Q: The target is ketosteroid isomerase from Actinomycetes.

Target sequence: MTTPLQTLSSYNDALAAGDMDAFVALLAPEIVWHQPGSHPLSGDHTGPGAVLDLLGGFMTASAGTFQVRPTDAPRVNGDLVALPVEFSGAREGRADLAMAGTDLFRISGGLIREVWLFSADQDVENAFWA

Starting nanobody: QVQLQESGGGLEQPGGSLRLSCATSGVISGIYIIGWYRQAPGKQRELVATFGGFTRTDYADFVEGRFTISRDNAKNTVYLQMNGLRPEDTAVYYCHAGKGSIGSREYEEYWGQGTQVTVSS

Structure prediction before any mutation:
């Protein structure tokens, strides 16, 4: 029986390794990924393919510099896990992004079923990804 | 290390078609973007088409719907179907891959050796 924290640990390991097959295997087929704000990649991304496309979009726009790193231990409430993060990236002609956020995961049955991202300064993030 | 091997170039008539292939090998984990650039004599290398993520594709404006990028993940191969070829499409076409991870700052670019496409005038 895989716990939400074990699933999150595998998720973080896959991202750190760039192992997108392992990453996708942790996503429920019905996953919804809620990207905040009003930039071109904002909105709801449904299904593992759409989530990969979202991450690919951030990597392409940032010329490979986009990062997300945990900054503290996750907090658990049942199937919900809140993970403090810092996300960062660089784009030509723009100030570098380095921003605190929170990633909220709904995890059950060893699969991530829903994700909400929260950004410390949504206006700055919107401008960075515009 | 990632290795990229292009094939499928050649000589064509205007309006003709070619399909370019890019086989990838080596440590391919972490490739977030793969696609095609071209370089005509005396010009800078320019983007033609890319895959990012799973289904996301982007095309340069000059493609005008004539080229289609596709891939076969079982063969680790990316294709560029080029239809409606024009003399201005004459160039060396390069496969390109960007590799990195969201959990680290490493980002690397890989290029193939190129394949020549020549469209007669």
């Amino acid at each position: 029986m895989t716990t939400p924290l074990q699933t999150l640990s595998s998720y973080n390991d896959a991202l750190a390794a760039g192992d997108m097959d392992a990453f996708v295997a942790l996503l429920a087929p019905e996953i919804v990924w809620h990207q905040p704000g009003s930039h071109p990649l904002s909105g709801d991304h449904t299904g593992p393919g759409a989530v990969l496309d979202l991450l690919g979009g951030f990597m392409t726009a940032s010329a490979g510099t986009f990062q997300v790193r945990p900054t503290d231990a996750p907090r658990v409430n049942g199937d919900l896990v809140a993970l403090p993060v810092e996300f960062s990236g660089a784009r030509e002609g723009r100030a570098d992004l380095a921003m605190a956020g929170t990633d909220l995961f709904r995890i059950s049955g060893g699969l991530i079923r829903e994700v909400w991202l929260f950004s410390a300064d949504q206006d700055v993030e919107n401008a960075f990804w515009a | 290390q990632v290795q990229l091997q292009e094939s499928g170039g050649g000589l064509e008539q205007p309006g003709g078609s070619l399909r370019l292939s890019c086989a990838t090998s080596g440590v391919i984990s972490g490739i977030y973007i793969i696609g095609w650039y071209r370089q005509a004599p005396g010009k800078q290398r320019e983007l033609v088409a890319t895959f990012g993520g799973f289904t996301r594709t982007d095309y340069a404006d000059f493609v005008e719907g004539r080229f289609t990028i596709s891939r076969d993940n079982a063969k680790n191969t990316v294709y560029l179907q080029m239809n409606g070829l024009r003399p201005e499409d004459t160039a060396v076409y390069y496969c390109h891959a960007g590799k990195g991870s969201i959990g680290s700052r490493e980002y690397e670019e890989y290029w193939g050796q190129g394949t020549q496409v020549t469209v007669s005038s």

A: Every structure, gain and loss described here is a computational estimate, not a measurement.

Q: What does R105N do in the binder's CDR3, where Arg105 rests against target Gln67?

A: It is expected to help, and this design becomes the template. Asn105 only grazes Gln67, so the contacts don't explain the gain.

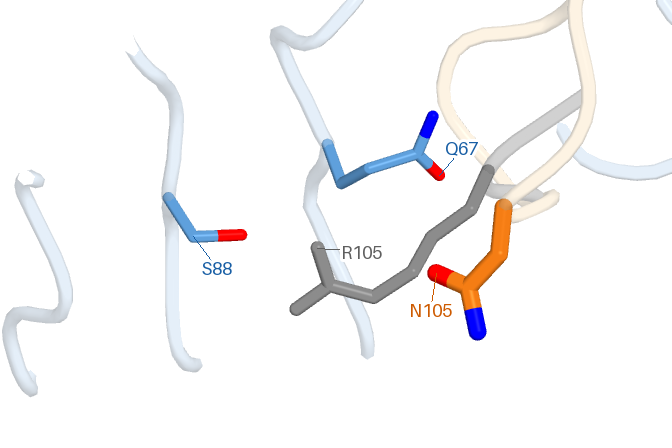
R105N near target Gln67 and Ser88, with the old side chain gray, the new one orange and target residues blue. Only one of the repeated predictions is pictured each time, with dashes for its possible hydrogen bonds; the text goes by what most predictions agree on, which may be fewer bonds.

Q: And I33L+I102P? CDR1's Ile33 touches target Thr60, while CDR3's Ile102 meets target Leu55, Met59 and Phe66 through Val68, with a backbone hydrogen bond to Val68.

A: The pair is expected to help greatly and is carried forward. The binder shifts: Leu33 meets target Met59, and Pro102 sits against target Met20, Leu55 and Met59. Binder Tyr32 moves onto target Met20 and Leu52. A better hydrophobic fit may be responsible, though neither substitution can be credited alone.

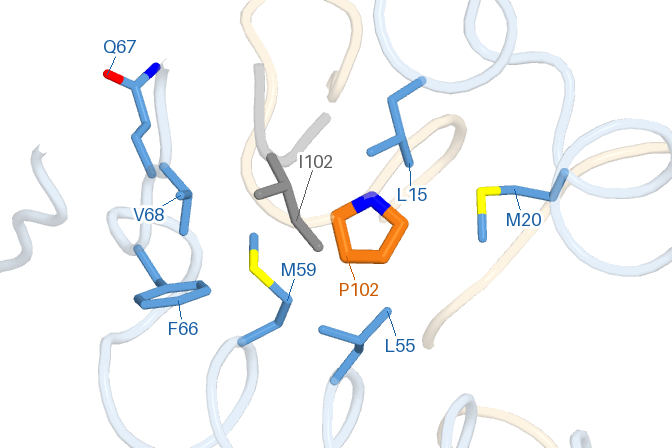
I102P among target Met20, Leu55, Met59 and Val68.

Q: CDR2's Arg56 lies against target Asp53 and Gly57, its backbone hydrogen bonding to Asp53. How does R56L fare?

A: It is expected to hurt badly. Leu56 keeps only the packing against Asp53, and a shifted pose pulls binder Tyr32 off target Met20 and Leu52. A positive charge probably suits the acidic neighbor better.

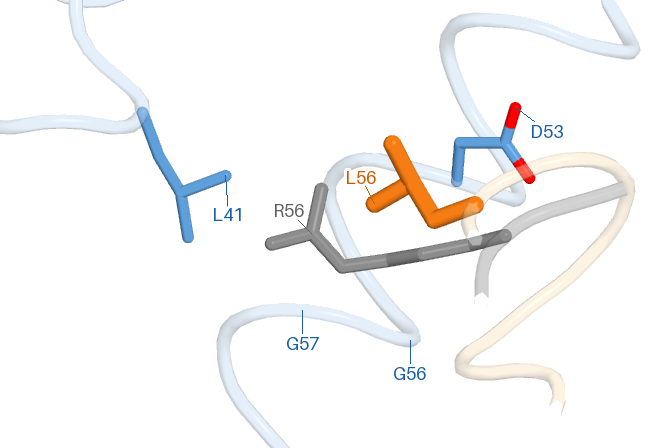
R56L beside target Asp53 and Gly57.

Q: What about L33M, where binder Leu33 touches target Met59?

A: This is expected to hurt, so leucine stays. Met33 contacts target Thr60 instead, and binder Tyr32 again leaves target Met20 and Leu52. Leucine's shape may support that arrangement better.

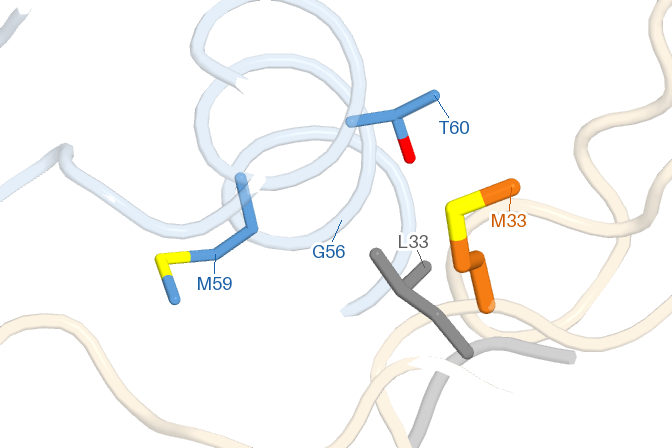
L33M beside target Met59 and Thr60.

Q: Binder Pro102 contacts target Met20, Leu55 and Met59, and binder Gly103 shares a backbone hydrogen bond with target Val68. What follows from P102L+G103S?

A: Together they are expected to hurt severely. No reliable pose emerges, so new contacts are unknown. The loop may depend on proline's rigidity, glycine's flexibility or both.

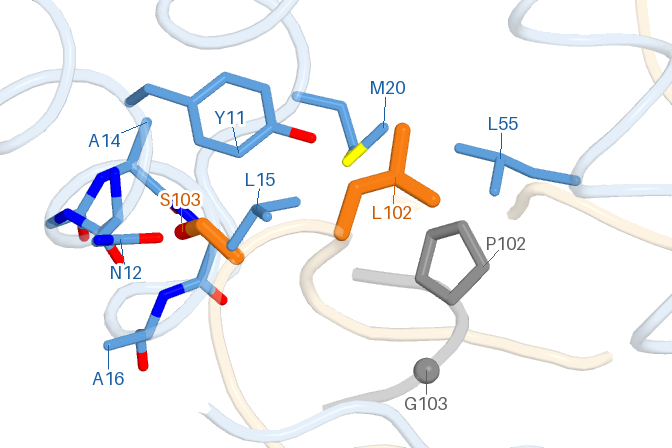
P102L+G103S laid onto the template's pose, near target Leu15, Met20 and Leu55.

Q: How about F54Y+Y107G? CDR2's Phe54 touches target Gly49 and Leu52, its backbone bonding to Asp53, while CDR3's Tyr107 leans on target Met59.

A: This design is expected to hurt greatly, and its placement is uncertain. An added hydroxyl at one site or a lost ring at the other could be responsible.

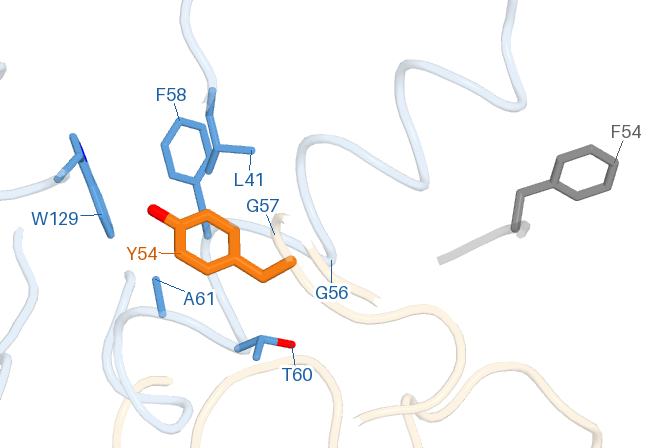
F54Y laid onto the template's pose, near target Gly57, Phe58 and Thr60.

Q: And G100A+Y107P in CDR3? Gly100 brushes target Gly18 and Met20, and Tyr107 still meets target Met59.

A: These substitutions are expected to hurt badly too, leaving no dependable pose. Both restrict the backbone, which might distort the loop, and the aromatic ring is again missing.

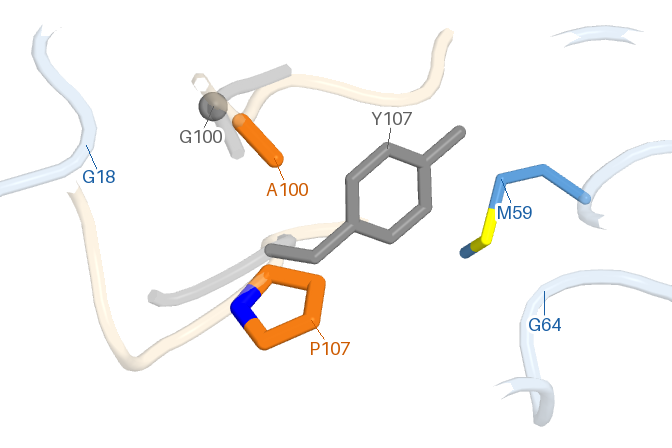
G100A+Y107P laid onto the template's pose, near target Gly18, Met59 and Gly64.

Q: Binder Tyr32 contacts target Met20, Leu52 and Leu55, hydrogen bonding to Leu52's backbone. Binder Phe54 sits by target Gly49, Leu52 and Asp53. What does Y32W+F54R do?

A: It is expected to help greatly and gives the new template. In a shifted pose, Trp32 keeps those packing partners, adds target Leu15 and Gly18, and hydrogen bonds to Gly18's backbone. Arg54 lies along target Met20 and Leu52, forming a salt bridge with Asp21. Binder Asp58 also gains a hydrogen bond to target Thr60. Broader hydrophobic coverage and charge pairing plausibly contribute, but their shares can't be separated.

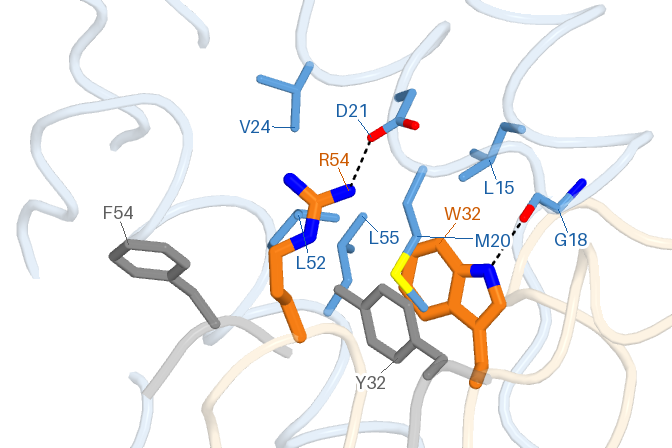
Y32W+F54R among target Leu15, Gly18, Met20, Asp21 and Leu52.

Q: CDR1's Gly30 just skims target Ala17 and Gly18. What happens with G30P?

A: Proline is expected to hurt severely. It presses against Gly18, but binder Trp32 loses target Leu15, and binder Thr55 and Ser104 lose hydrogen bonds. A stiffer loop may disturb the surrounding fit.

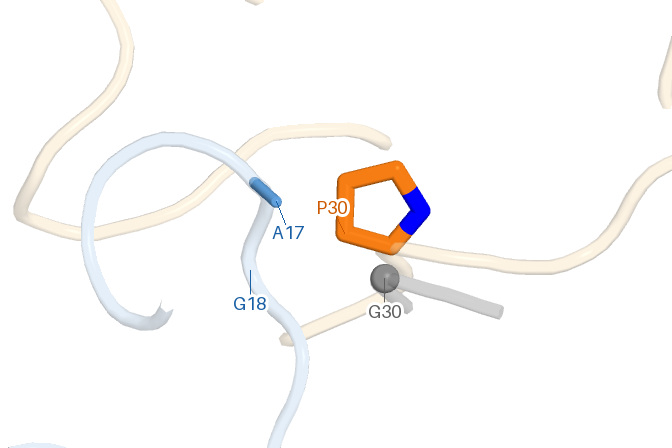
G30P beside target Ala17 and Gly18.

Q: What of G52N+D58N in CDR2? Gly52 lightly touches target Gly56 and Thr60, and Asp58 hydrogen bonds to that threonine.

A: The combination is expected to hurt greatly, with no trustworthy pose. Asn52 might crowd the target helix, or Asp58's charge might matter.

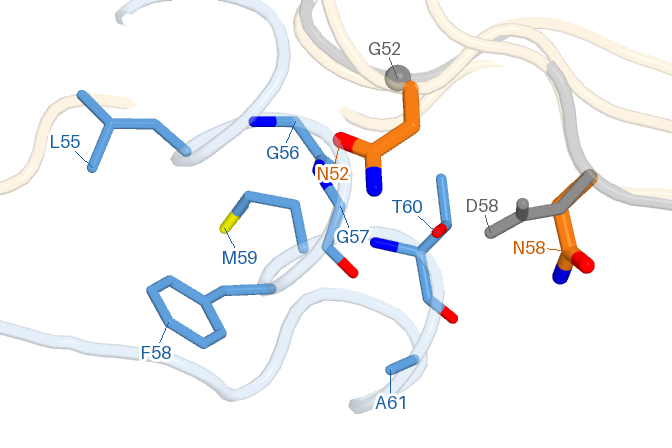
G52N+D58N laid onto the template's pose, near target Gly56, Gly57 and Thr60.

Q: CDR3's Ser104 hydrogen bonds with target Ala16 and Gln67, while Tyr107 covers target Met59 and Gly64. How does S104K+Y107Q compare?

A: It is expected to hurt. Lys104 only grazes the target, and Gln107 makes no stable contact. The lost hydrogen bonds, the lost ring packing or both probably account for it.

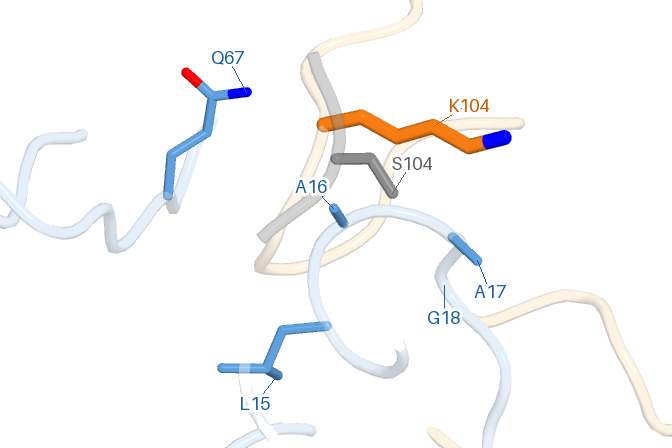
S104K near target Leu15, Ala16 and Gln67.

Q: And R54L+D58S, where binder Arg54 pairs with target Asp21 and binder Asp58 bonds to target Thr60?

A: That is also expected to hurt. Leu54 keeps target Leu52 but cannot form the salt bridge, and Ser58 scarcely reaches Thr60. Losing these polar links is a likely cause.

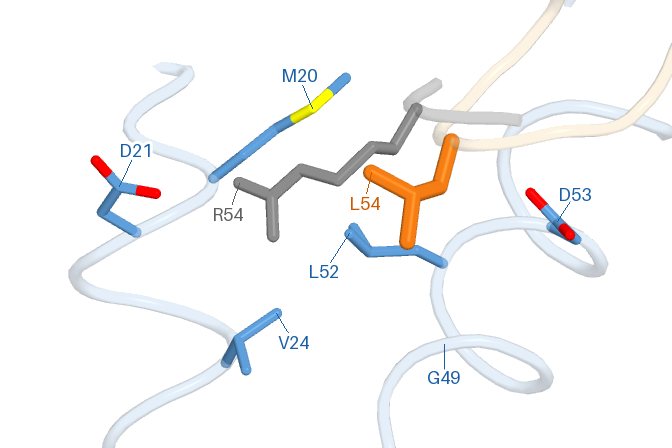
R54L near target Met20, Asp21 and Leu52.

Q: Binder Gly30 skims target Ala17 and Gly18, and CDR2's Phe51 brushes target Thr60. What does G30L+F51Y bring?

A: The pair is expected to hurt badly, and the binder cannot be placed with confidence. Alongside G30P, this suggests position 30 prefers glycine, although Tyr51 may contribute.

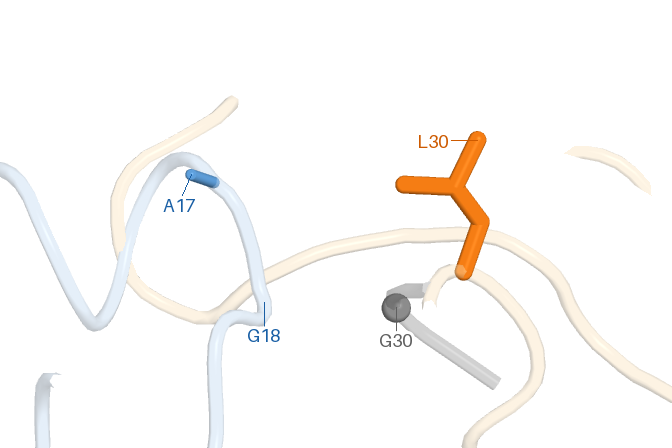
G30L laid onto the template's pose, beside target Ala17 and Gly18.

Q: What about S104N? Binder Ser104 bonds to target Ala16's backbone and, through its own backbone, to target Gln67.

A: Asparagine is expected to hurt, although both bonds survive. Binder Trp32 loses target Leu15, and binder Thr55 loses its backbone bond to target Asp53. The Lys104 design shares these losses, so extra bulk here may unsettle the interface.

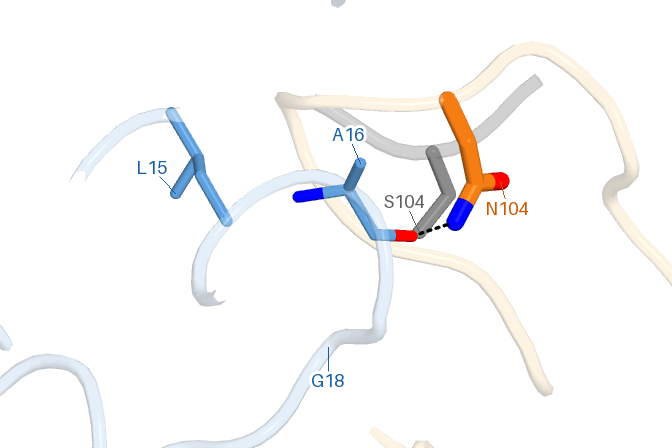
S104N near target Leu15, Ala16 and Gly18.

Q: Binder Trp32 spans target Leu15, Gly18, Met20, Leu52 and Leu55, and binder Arg54 pairs with target Asp21. How does W32F+R54F fare?

A: It is expected to hurt, so the template stands. The pose shifts, Phe32 misses Leu15 and Gly18, and Phe54 returns to target Gly49 and Leu52. Phenylalanine offers neither tryptophan's hydrogen bond nor arginine's charge, which may explain the loss.

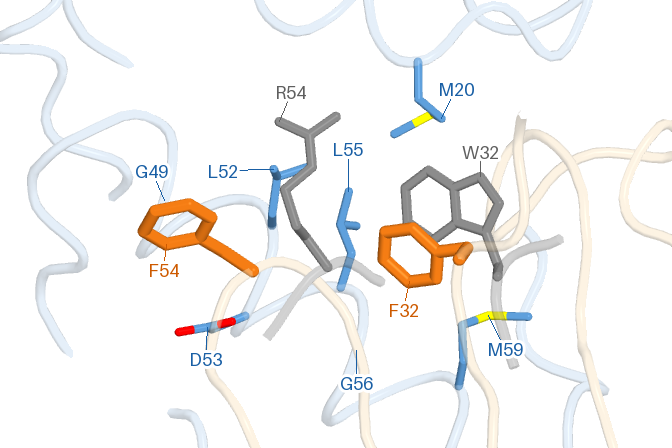
W32F+R54F among target Met20, Gly49, Leu52 and Leu55.

Q: Which design comes out best overall?

A: The one carrying Y32W+I33L+F54R+I102P+R105N. Together these are expected to help greatly relative to the start, and the interface is confidently predicted.

Final sequence: QVQLQESGGGLEQPGGSLRLSCATSGVISGIWLIGWYRQAPGKQRELVATFGGRTRTDYADFVEGRFTISRDNAKNTVYLQMNGLRPEDTAVYYCHAGKGSPGSNEYEEYWGQGTQVTVSS

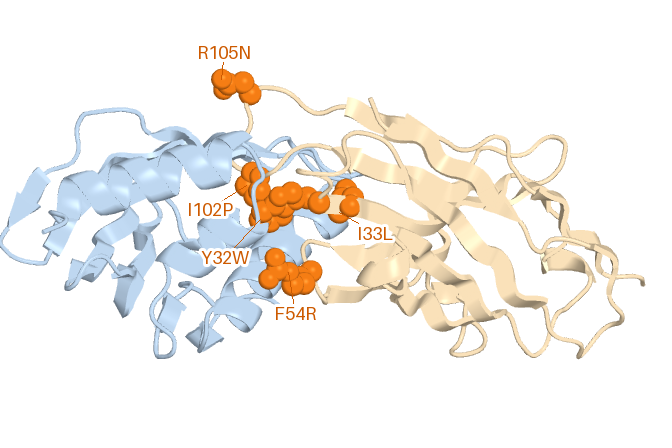
The final complex, with the target pale blue, the binder pale orange and side chains that differ from the start as orange spheres.

Q: What does this target want from a binder?

A: The predictions favor hydrophobic coverage of target Leu15, Met20, Leu52, Leu55 and Met59. The binder supplies a large, hydrogen-bonding aromatic at 32, leucine at 33, proline at 102 and tyrosine at 107. Around that patch they favor polar partners: binder Arg54 for target Asp21, binder Thr55 and Arg56 for target Asp53, binder Asp58 for target Thr60, and the binder's small Ser104 for target Ala16.

They disfavor replacing those arginines with hydrophobic residues, enlarging position 104, removing the ring at 107 or substituting binder glycines 30, 52, 100 and 103. Many of these preferences rest on paired substitutions; the evidence against R56L, L33M, G30P and S104N is the most direct.